# Mutating a minibinder against a fungal ubiquitin-conjugating enzyme

The target is a ubiquitin-conjugating enzyme from Ajellomyces capsulatus. Its site spans the N-terminal tail, the helix that follows, and a nearby strand and loop.

Target sequence: MAAVVPRSFRLLEELENGEKGRGAEACSYGLANGDDVTMTNWNGTILGPPHSVHENRIYSVNIKCGENYPDLPPTIHFVSKVNLPCVDPRNGKVDLTKLPRLAIWKREFTMETILLEIRRQAKCYKEMPRDIRAY

Starting minibinder, 93 residues: SRSLREAILRYLDIALEYAASGEFSPNPEERARIEFDLQSLRRAVLPAPGGDFSELKERMRSIVKSGSPYSRFVSRLVRFFVRLLEQAERRRR

Modelled complex:
């Protein structure tokens, strides 16, 4: 069968990129637990863009790369409430179809791609979050 | 632990299958070297040294140092394995 980059090798590349700090001024990401042999559960952060209602805020997300990643997208949940069009206000789940550049998933998209696109939406969105609680 | 060793062996099996596909390198000599390195790692994992992974880590690092300079994949894999082994050692202390 034609060789497609295995899930584990994509995740090893993403782990290396996250550790090297590429994009560190805008977002970060890495394994939630250092002993996660399946590399399923990740933590990410998004720095609120300057000149936005999110300025100087750091938002934490949980990222789950399921068994079919990267053929299927990861699932992403904000840890705290945030008022963004792509975030379900009930549970913090990110709806990738609300991020136009990612609406049709492609396996070359990465966790970093998603975090940066969420941040881009936050830069343009003016409604200020009032009540921040854990989901 | 047995679960960690099984996970490492599974990664090595996946890596061997992918290396055999030729996607890492169309060069047969590079493929053969990568496969040799991966099989060497697999053989190093099979012994069960009890809770001290020092010899295994040393073998893994030696394979990377002397192995294929063309495959960042092997070095990434070894770095991840060493990280997992070190985490397991810390939990036992």
């Amino acid at each position: 069968m034609a060789a497609v980059v295995p899930r584990s090798f994509r995740l090893l590349e993403e782990l290396e990129n996250g550790e090297k700090g590429r994009g560190a001024e805008a977002c970060s990401y890495g394994l939630a637990n250092g002993d996660d042999v399946t590399m399923t559960n990740w933590n990410g952060t998004i720095l609120g863009p300057p000149h936005s209602v999110h300025e100087n805020r750091i938002y934490s997300v949980n990222i789950k790369c399921g068994e079919n990643y990267p053929d299927l997208p990861p699932t992403i949940h904000f840890v705290s409430k945030v008022n963004l069009p792509c975030v379900d206000p009930r549970n913090g789940k990110v709806d990738l179809t609300k991020l136009p550049r990612l609406a049709i998933w492609k396996r070359e998209f990465t966790m970093e791609t998603i975090l940066l696109e969420i941040r881009r939406q936050a830069k343009c969105y003016k409604e200020m979050p009032r009540d921040i609680r854990a989901y | 632990s047995r679960s960690l060793r099984e996970a490492i062996l599974r990664y090595l099996d996946i890596a061997l299958e992918y290396a055999a596909s030729g996607e890492f390198s169309p060069n047969p000599e590079e493929r053969a070297r990568i496969e040799f390195d991966l099989q060497s790692l697999r053989r190093a994992v099979l012994p069960a040294p009890g809770g001290d992974f020092s010899e295994l880590k040393e073998r893994m690092r030696s394979i990377v140092k002397s192995g294929s300079p063309y495959s960042r994949f092997v070095s990434r894999l070894v770095r991840f394995f060493v990280r997992l082994l070190e985490q397991a050692e810390r939990r036992r202390r």

All structures and binding changes here are computational predictions, with no measurement to confirm them. The binder meets the site mainly through helices 1 and 4. Every mutation is in the binder, and each design is compared with the parent sequence, the best design up to that point.

## Glutamine in place of Arg79

Arg79, on helix 4, only grazes the target's Glu19. With glutamine there, predicted binding is essentially unchanged, and the parent sequence stays. Gln79 makes no lasting contact, suggesting that the charge contributes little in this setting.

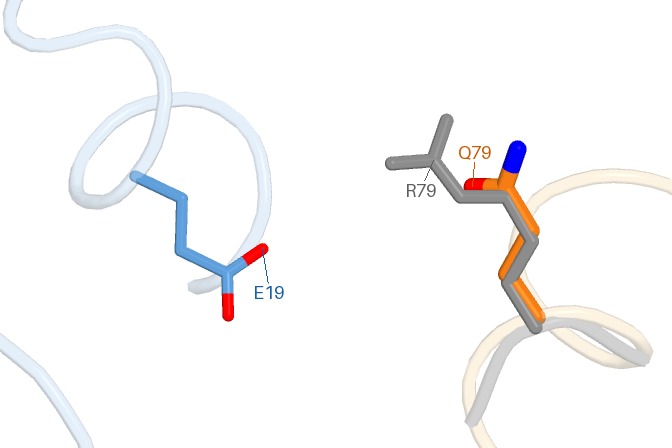
Glutamine (orange) in place of Arg79 (gray), with target Glu19 (blue). Each close-up shows one of several predicted models, with close polar atoms joined by dashes; a bond that most other predictions lack is treated as absent in the text.

## Alanine in place of Ile14

Ile14, on helix 1, rests against the target's Pro6. Alanine is predicted to impair binding. No reliable complex emerges, but a methyl group is probably too short to cover the proline ring.

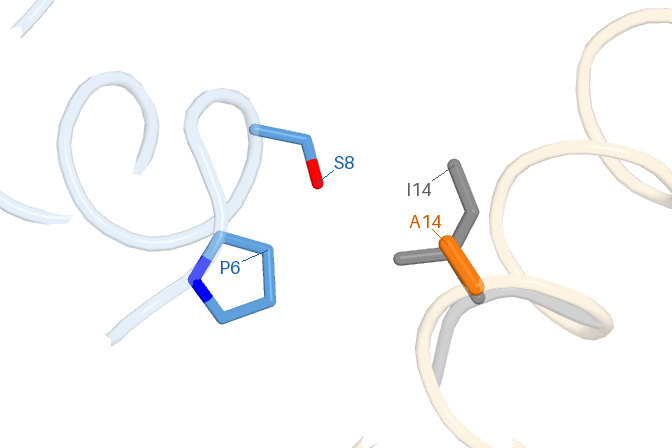
Alanine in place of Ile14, with target Pro6 and Ser8.

## Histidine, methionine and valine in place of Phe24, Phe80 and Arg83

Loop residue Phe24 has no stable target contact. On helix 4, Phe80 covers the target's Leu12, Leu15, Val37 and Met39, while Arg83 pairs with its Glu19. This design is a far poorer predicted binder, and its placement is uncertain. Losing the aromatic packing or the salt bridge could be responsible, but the effects cannot be separated.

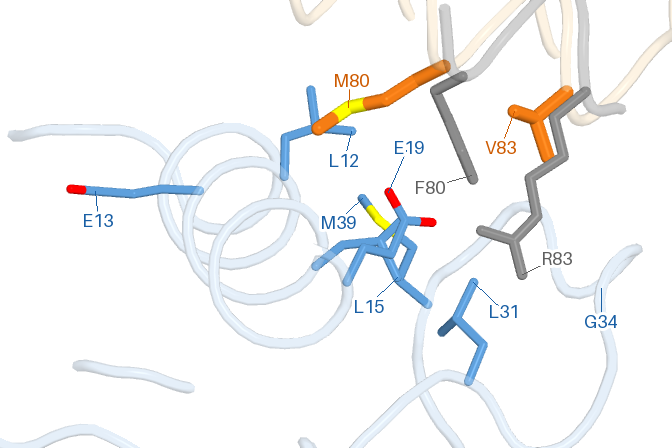
Methionine and valine in place of Phe80 and Arg83, overlaid on the parent's pose, with target residues including Leu12, Leu15, Glu19 and Met39.

## Arginine in place of Tyr11

Tyr11, on helix 1, lies against the target's Ser8, Val37 and Met39 and hydrogen-bonds to the Val37 backbone. Arginine is predicted to weaken binding greatly, leaving no dependable pose. A flexible, charged chain likely substitutes badly for a ring in this partly hydrophobic spot.

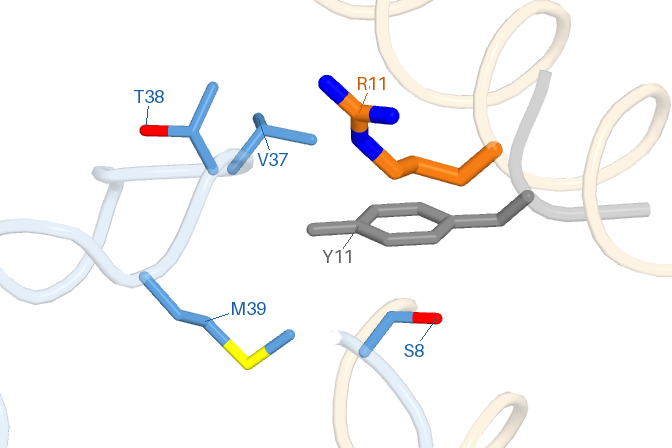
Arginine in place of Tyr11, with target Ser8, Val37, Thr38 and Met39.

## Glutamine and isoleucine in place of Glu23 and Leu84

Loop residue Glu23 touches the target's Ala3, and Leu84 on helix 4 meets its Asp35 and Val37. The design is about equal by the score and is not kept. Both new residues retain those partners. Elsewhere, binder Tyr11 trades target Val37 for Phe9 and a hydrogen bond to the Ser8 backbone, and binder Arg79 pairs with target Glu16. Gains and losses may cancel.

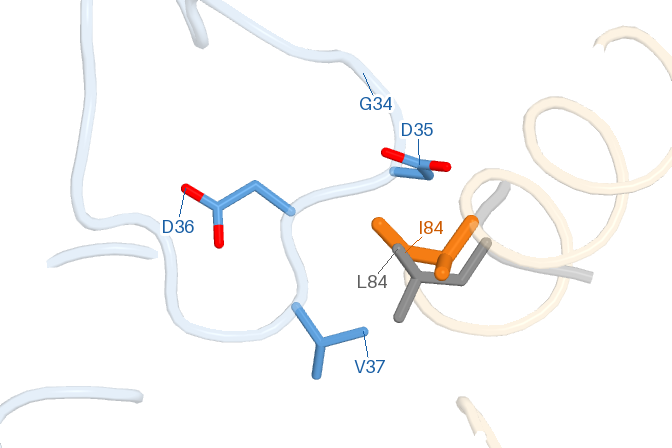
Isoleucine in place of Leu84, with target Gly34 through Val37.

## Methionine and histidine in place of Phe73 and Phe80

On helix 4, Phe73 contacts the target's Phe9, and Phe80 covers the patch around its Leu12 and Leu15. By the model, this design is less likely to bind. Its pose is unresolved. Polar histidine may suit that greasy patch poorly, though either mutation could be at fault.

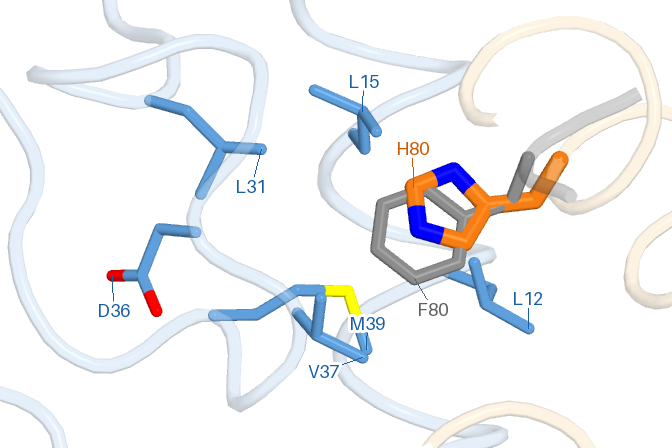
Histidine in place of Phe80, with target residues including Leu12, Leu15, Val37 and Met39.

## Lysine in place of Ala15

Ala15, on helix 1, sits against the target's Phe9. The lysine design is far inferior by the score and cannot be placed with confidence. There is probably no room for a long, charged side chain beside the ring.

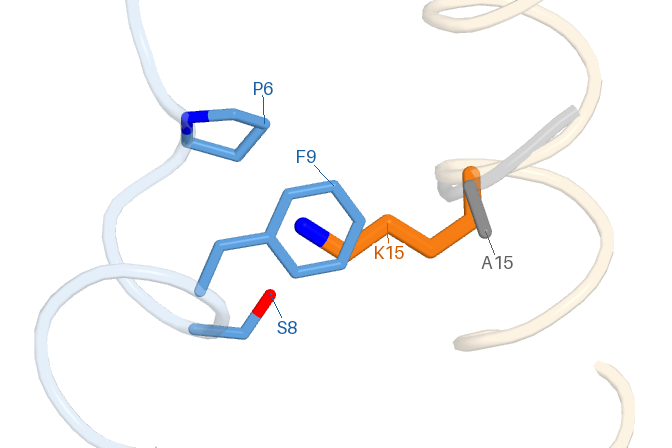
Lysine in place of Ala15, overlaid on the parent's pose, with target Pro6, Ser8 and Phe9.

## Alanine in place of Ser21

Ser21, on helix 1, just brushes the target's Ala3. Alanine is predicted to improve binding, and this design becomes the parent sequence. Ala21 has no persistent contact itself, but binder Phe73 gains target Leu12, and binder Arg79 forms a salt bridge with target Glu16. Alanine's preference for helices may steady the fold.

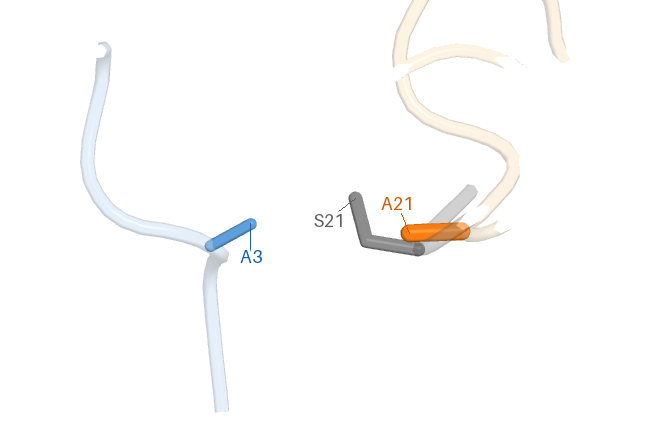
Alanine in place of Ser21, with target Ala3.

## Valine in place of Ile63

Ile63 lies in a loop and does not engage the target. Valine is predicted to impair binding severely, and no trustworthy pose results. Interface contacts do not explain this; the lost methyl group may support the binder's own packing.

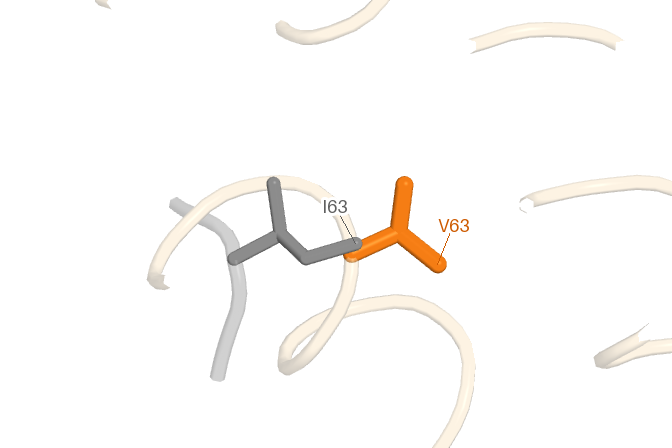
Valine in place of Ile63, with no target residue nearby.

## Isoleucine in place of Leu84

This mutation returns alone, where Leu84 touches the target's Asp35 and Val37. The result is a poorer predicted binder. Ile84 keeps those contacts, but binder Leu77 loses target Leu12, and binder Gln87 loses a hydrogen bond to the target's Asp35 backbone. Branching near the backbone may shift helix 4, although the earlier neutral result suggests that the cost depends on the surrounding sequence.

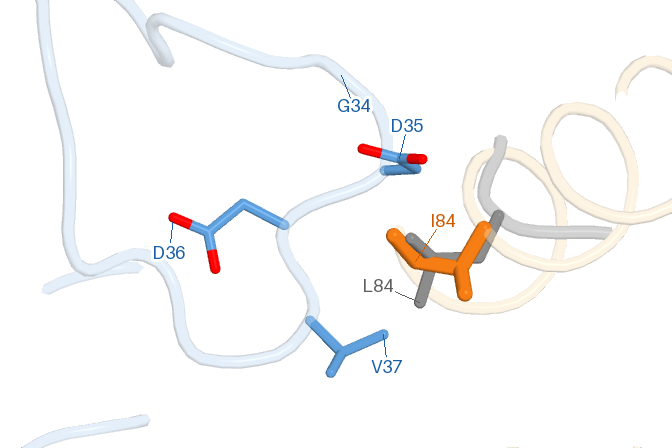
Isoleucine in place of Leu84, with target Gly34 through Val37.

## Tyrosine in place of Arg79

Arg79 now forms a salt bridge with the target's Glu16. Tyrosine is predicted to weaken binding. It finds no steady partner, so the lost charge pair is the likely cause. That would also explain why glutamine is tolerated in the starting design, which lacks this bridge.

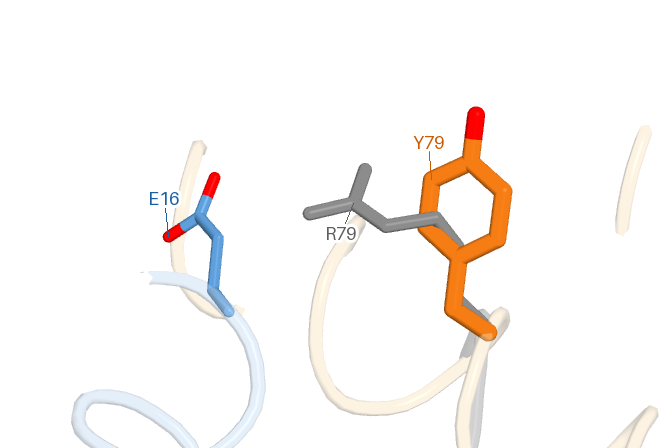
Tyrosine in place of Arg79, with target Glu16.

## Tyrosine in place of Leu4

Leu4, early in helix 1, scarcely reaches the target's Val37. With tyrosine, the design is inferior by the score. Tyr4 lies against target Asp35 and Val37 and hydrogen-bonds to Asp35. These added contacts leave the decline unexplained.

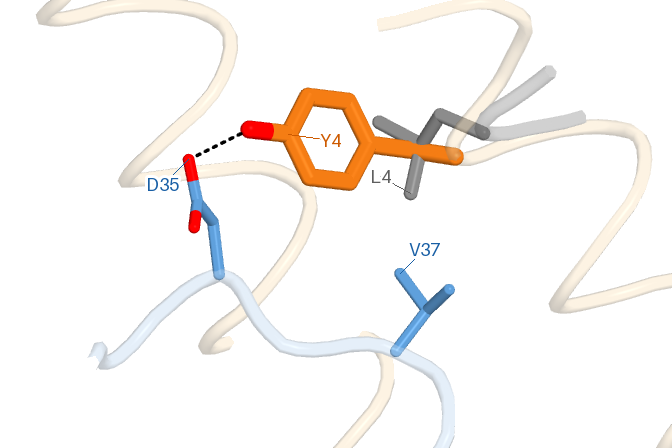
Tyrosine in place of Leu4, with target Asp35 and Val37.

## Leucine in place of Val82

Val82, on helix 4, has no regular target partner. Leucine leaves predicted binding about the same and is not carried forward. It makes no lasting contact either, which probably explains the tolerance.

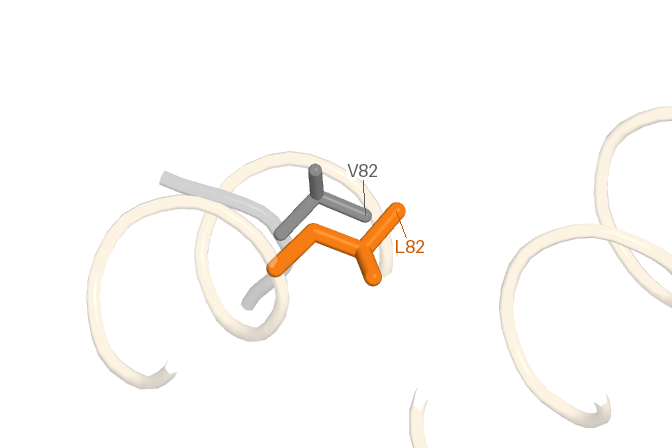
Leucine in place of Val82, with no target residue nearby.

## Proline, serine and glutamate in place of Phe24, Phe73 and Arg92

In the parent sequence, Phe24 and Phe73 both touch the target's Phe9, and Phe73 also meets its Leu12. Arg92, near the end of helix 4, has no stable partner. Together the mutations are predicted to strengthen binding greatly, giving a new parent sequence.

Ser73 still touches target Phe9, while Pro24 and Glu92 make no steady contact. Binder Tyr18 gains target Val4 and binder Leu77 gains Phe9, as the binder's Ala7 and Glu23 release the target's Val37 and Ala3. Removing bulky rings may let the helices settle around Phe9, but no single mutation can take the credit.

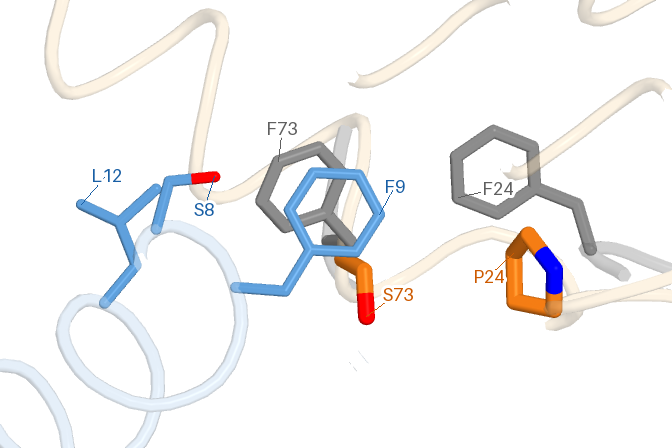
Serine and proline in place of Phe73 and Phe24, with target Ser8, Phe9 and Leu12.

## Alanines in place of Ser3 and Ser71

Neither Ser3 on helix 1 nor Ser71 on helix 4 engages the target. The design is more likely to bind, by the model, and becomes the parent sequence. The alanines also stay out of the interface, while target Phe9 exchanges binder Leu77 for Tyr70. More stable helices are a plausible reason.

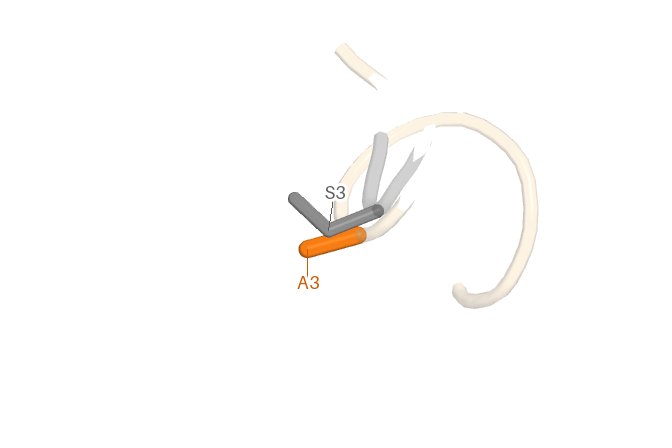
Alanine in place of Ser3, with no target residue nearby.

## Lysine, proline and methionine in place of Ala20, Glu23 and Tyr70

Ala20 on helix 1 and Glu23 in the loop lack steady contacts here, while Tyr70 on helix 4 leans on the target's Phe9. Predicted binding hardly moves, and the parent sequence stays. Lys20 and Pro23 find no lasting partner, and Met70 only skims Phe9. The individual effects may be small or may offset one another.

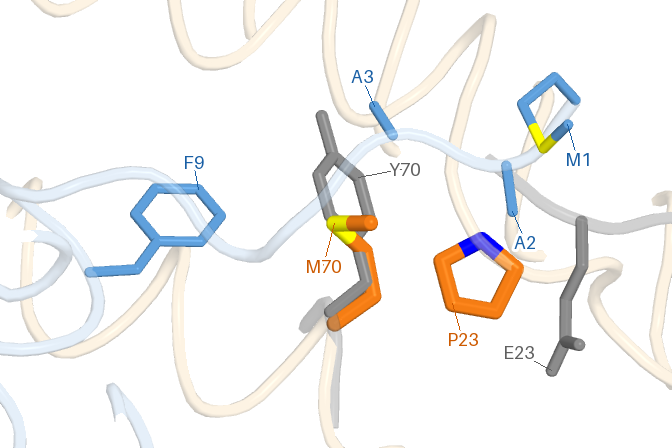
Methionine and proline in place of Tyr70 and Glu23, with target Met1, Ala2, Ala3 and Phe9.

## Threonine, histidine and tyrosine in place of Ile14, Gln87 and Arg91

Ile14 covers the target's Pro6. On helix 4, Gln87 touches target Asp35 and hydrogen-bonds to its backbone, while Arg91 pairs with its charge. The combination is a much poorer predicted binder. Thr14 still meets Pro6 and His87 hydrogen-bonds to Asp35, but Tyr91 has no stable contact. The missing salt bridge and a more polar neighbor for the proline may both contribute.

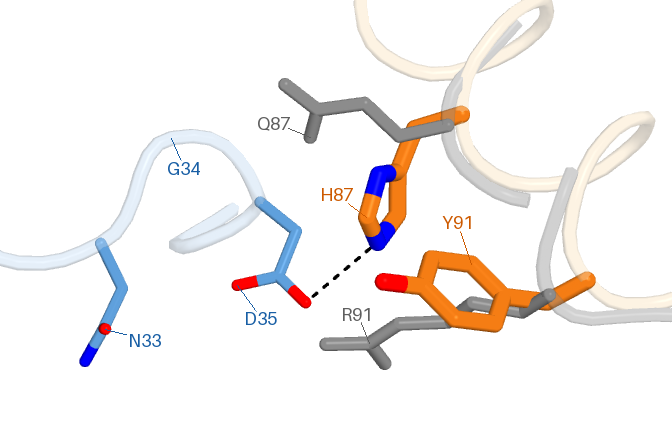
Histidine and tyrosine in place of Gln87 and Arg91, with target Asn33, Gly34 and Asp35.

## Proline in place of Glu23

Glu23, still without a steady target partner, now changes alone. The design is superior by the score and becomes the parent sequence. Pro23 rests on target Ala2, and binder Ala21 forms a backbone-to-backbone hydrogen bond with target Ala3. Proline may stiffen the loop in a shape that receives the tail, a benefit that Lys20 or Met70 perhaps masks in the earlier combination.

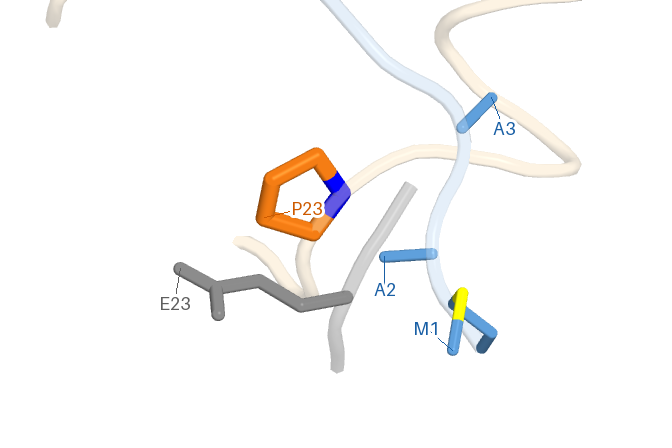
Proline in place of Glu23, with target Met1, Ala2 and Ala3.

## Tryptophan, phenylalanine and aspartate in place of Tyr18, Ser73 and Arg79

Tyr18, on helix 1, spans the target's Ala3 through Pro6 and Phe9. Ser73 also touches Phe9, and Arg79 pairs with target Glu16. These mutations are predicted to weaken binding sharply. Trp18 keeps the same partners and Phe73 regains target Leu12, but Asp79 loses the salt bridge. The binder's Ala15 and Tyr70 leave Phe9, and its Pro23 leaves target Ala2. Crowding by larger rings and repulsion from Glu16 are both plausible causes.

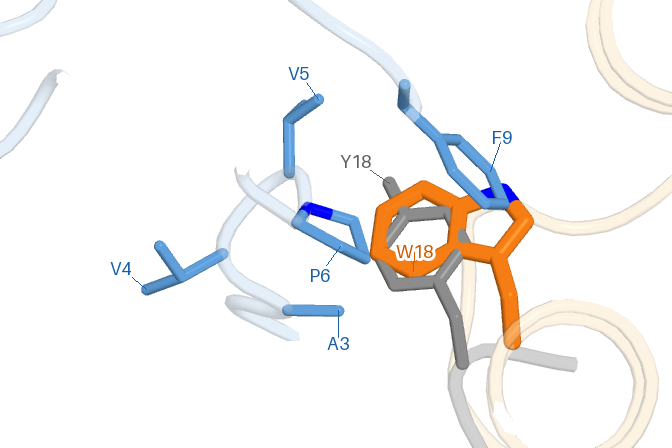
Tryptophan in place of Tyr18, with target Ala3 through Pro6 and Phe9.

## What the predictions favor

The best design adds proline in place of Glu23 to the retained binder residues Ala3, Ala21, Pro24, Ala71, Ser73 and Glu92. It is a far better predicted binder than the start, with a confidently modelled interface.

Final sequence: SRALREAILRYLDIALEYAAAGPPSPNPEERARIEFDLQSLRRAVLPAPGGDFSELKERMRSIVKSGSPYARSVSRLVRFFVRLLEQAERRER

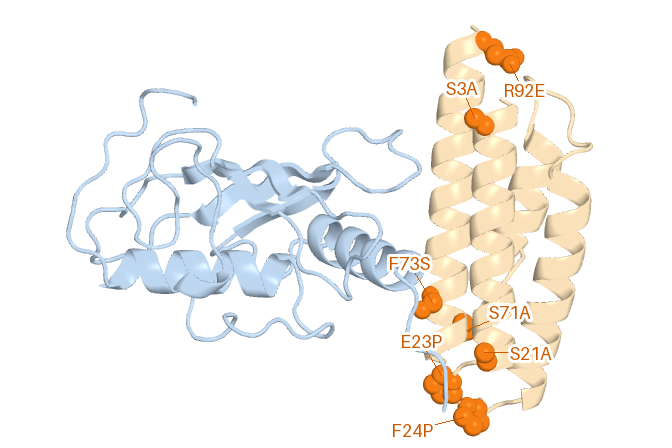
The final complex, with the target pale blue, the binder pale orange and the mutated side chains as orange spheres.

On binder helix 1, the predictions favor tyrosine at 11 beside the target's Ser8 and Val37, a sizable hydrophobic residue at 14 over its Pro6, and a small one at 15 against its Phe9. Binder Tyr18, the Ala21 backbone and Pro23 hold the target's tail.

On helix 4, the favored design keeps hydrophobic Leu77, Phe80 and Leu84 over the target's Leu12, Leu15, Val37 and Met39, with Tyr70 and a small Ser73 beside target Phe9. Binder arginines at 76, 79 and 83 match the target's Glu16 and Glu19, and binder Gln87 hydrogen-bonds to the target's Asp35 backbone.

The predictions disfavor long, charged residues at binder positions 11 and 15, shortening Ile14 or Ile63, tyrosine at 4, isoleucine alone at 84, and breaking an established salt bridge. They may also disfavor crowding target Phe9. They favor preserving the hydrophobic center and its charged rim, with alanine in place of the helical serines at 3, 21 and 71 and proline in the loop beside the target's tail.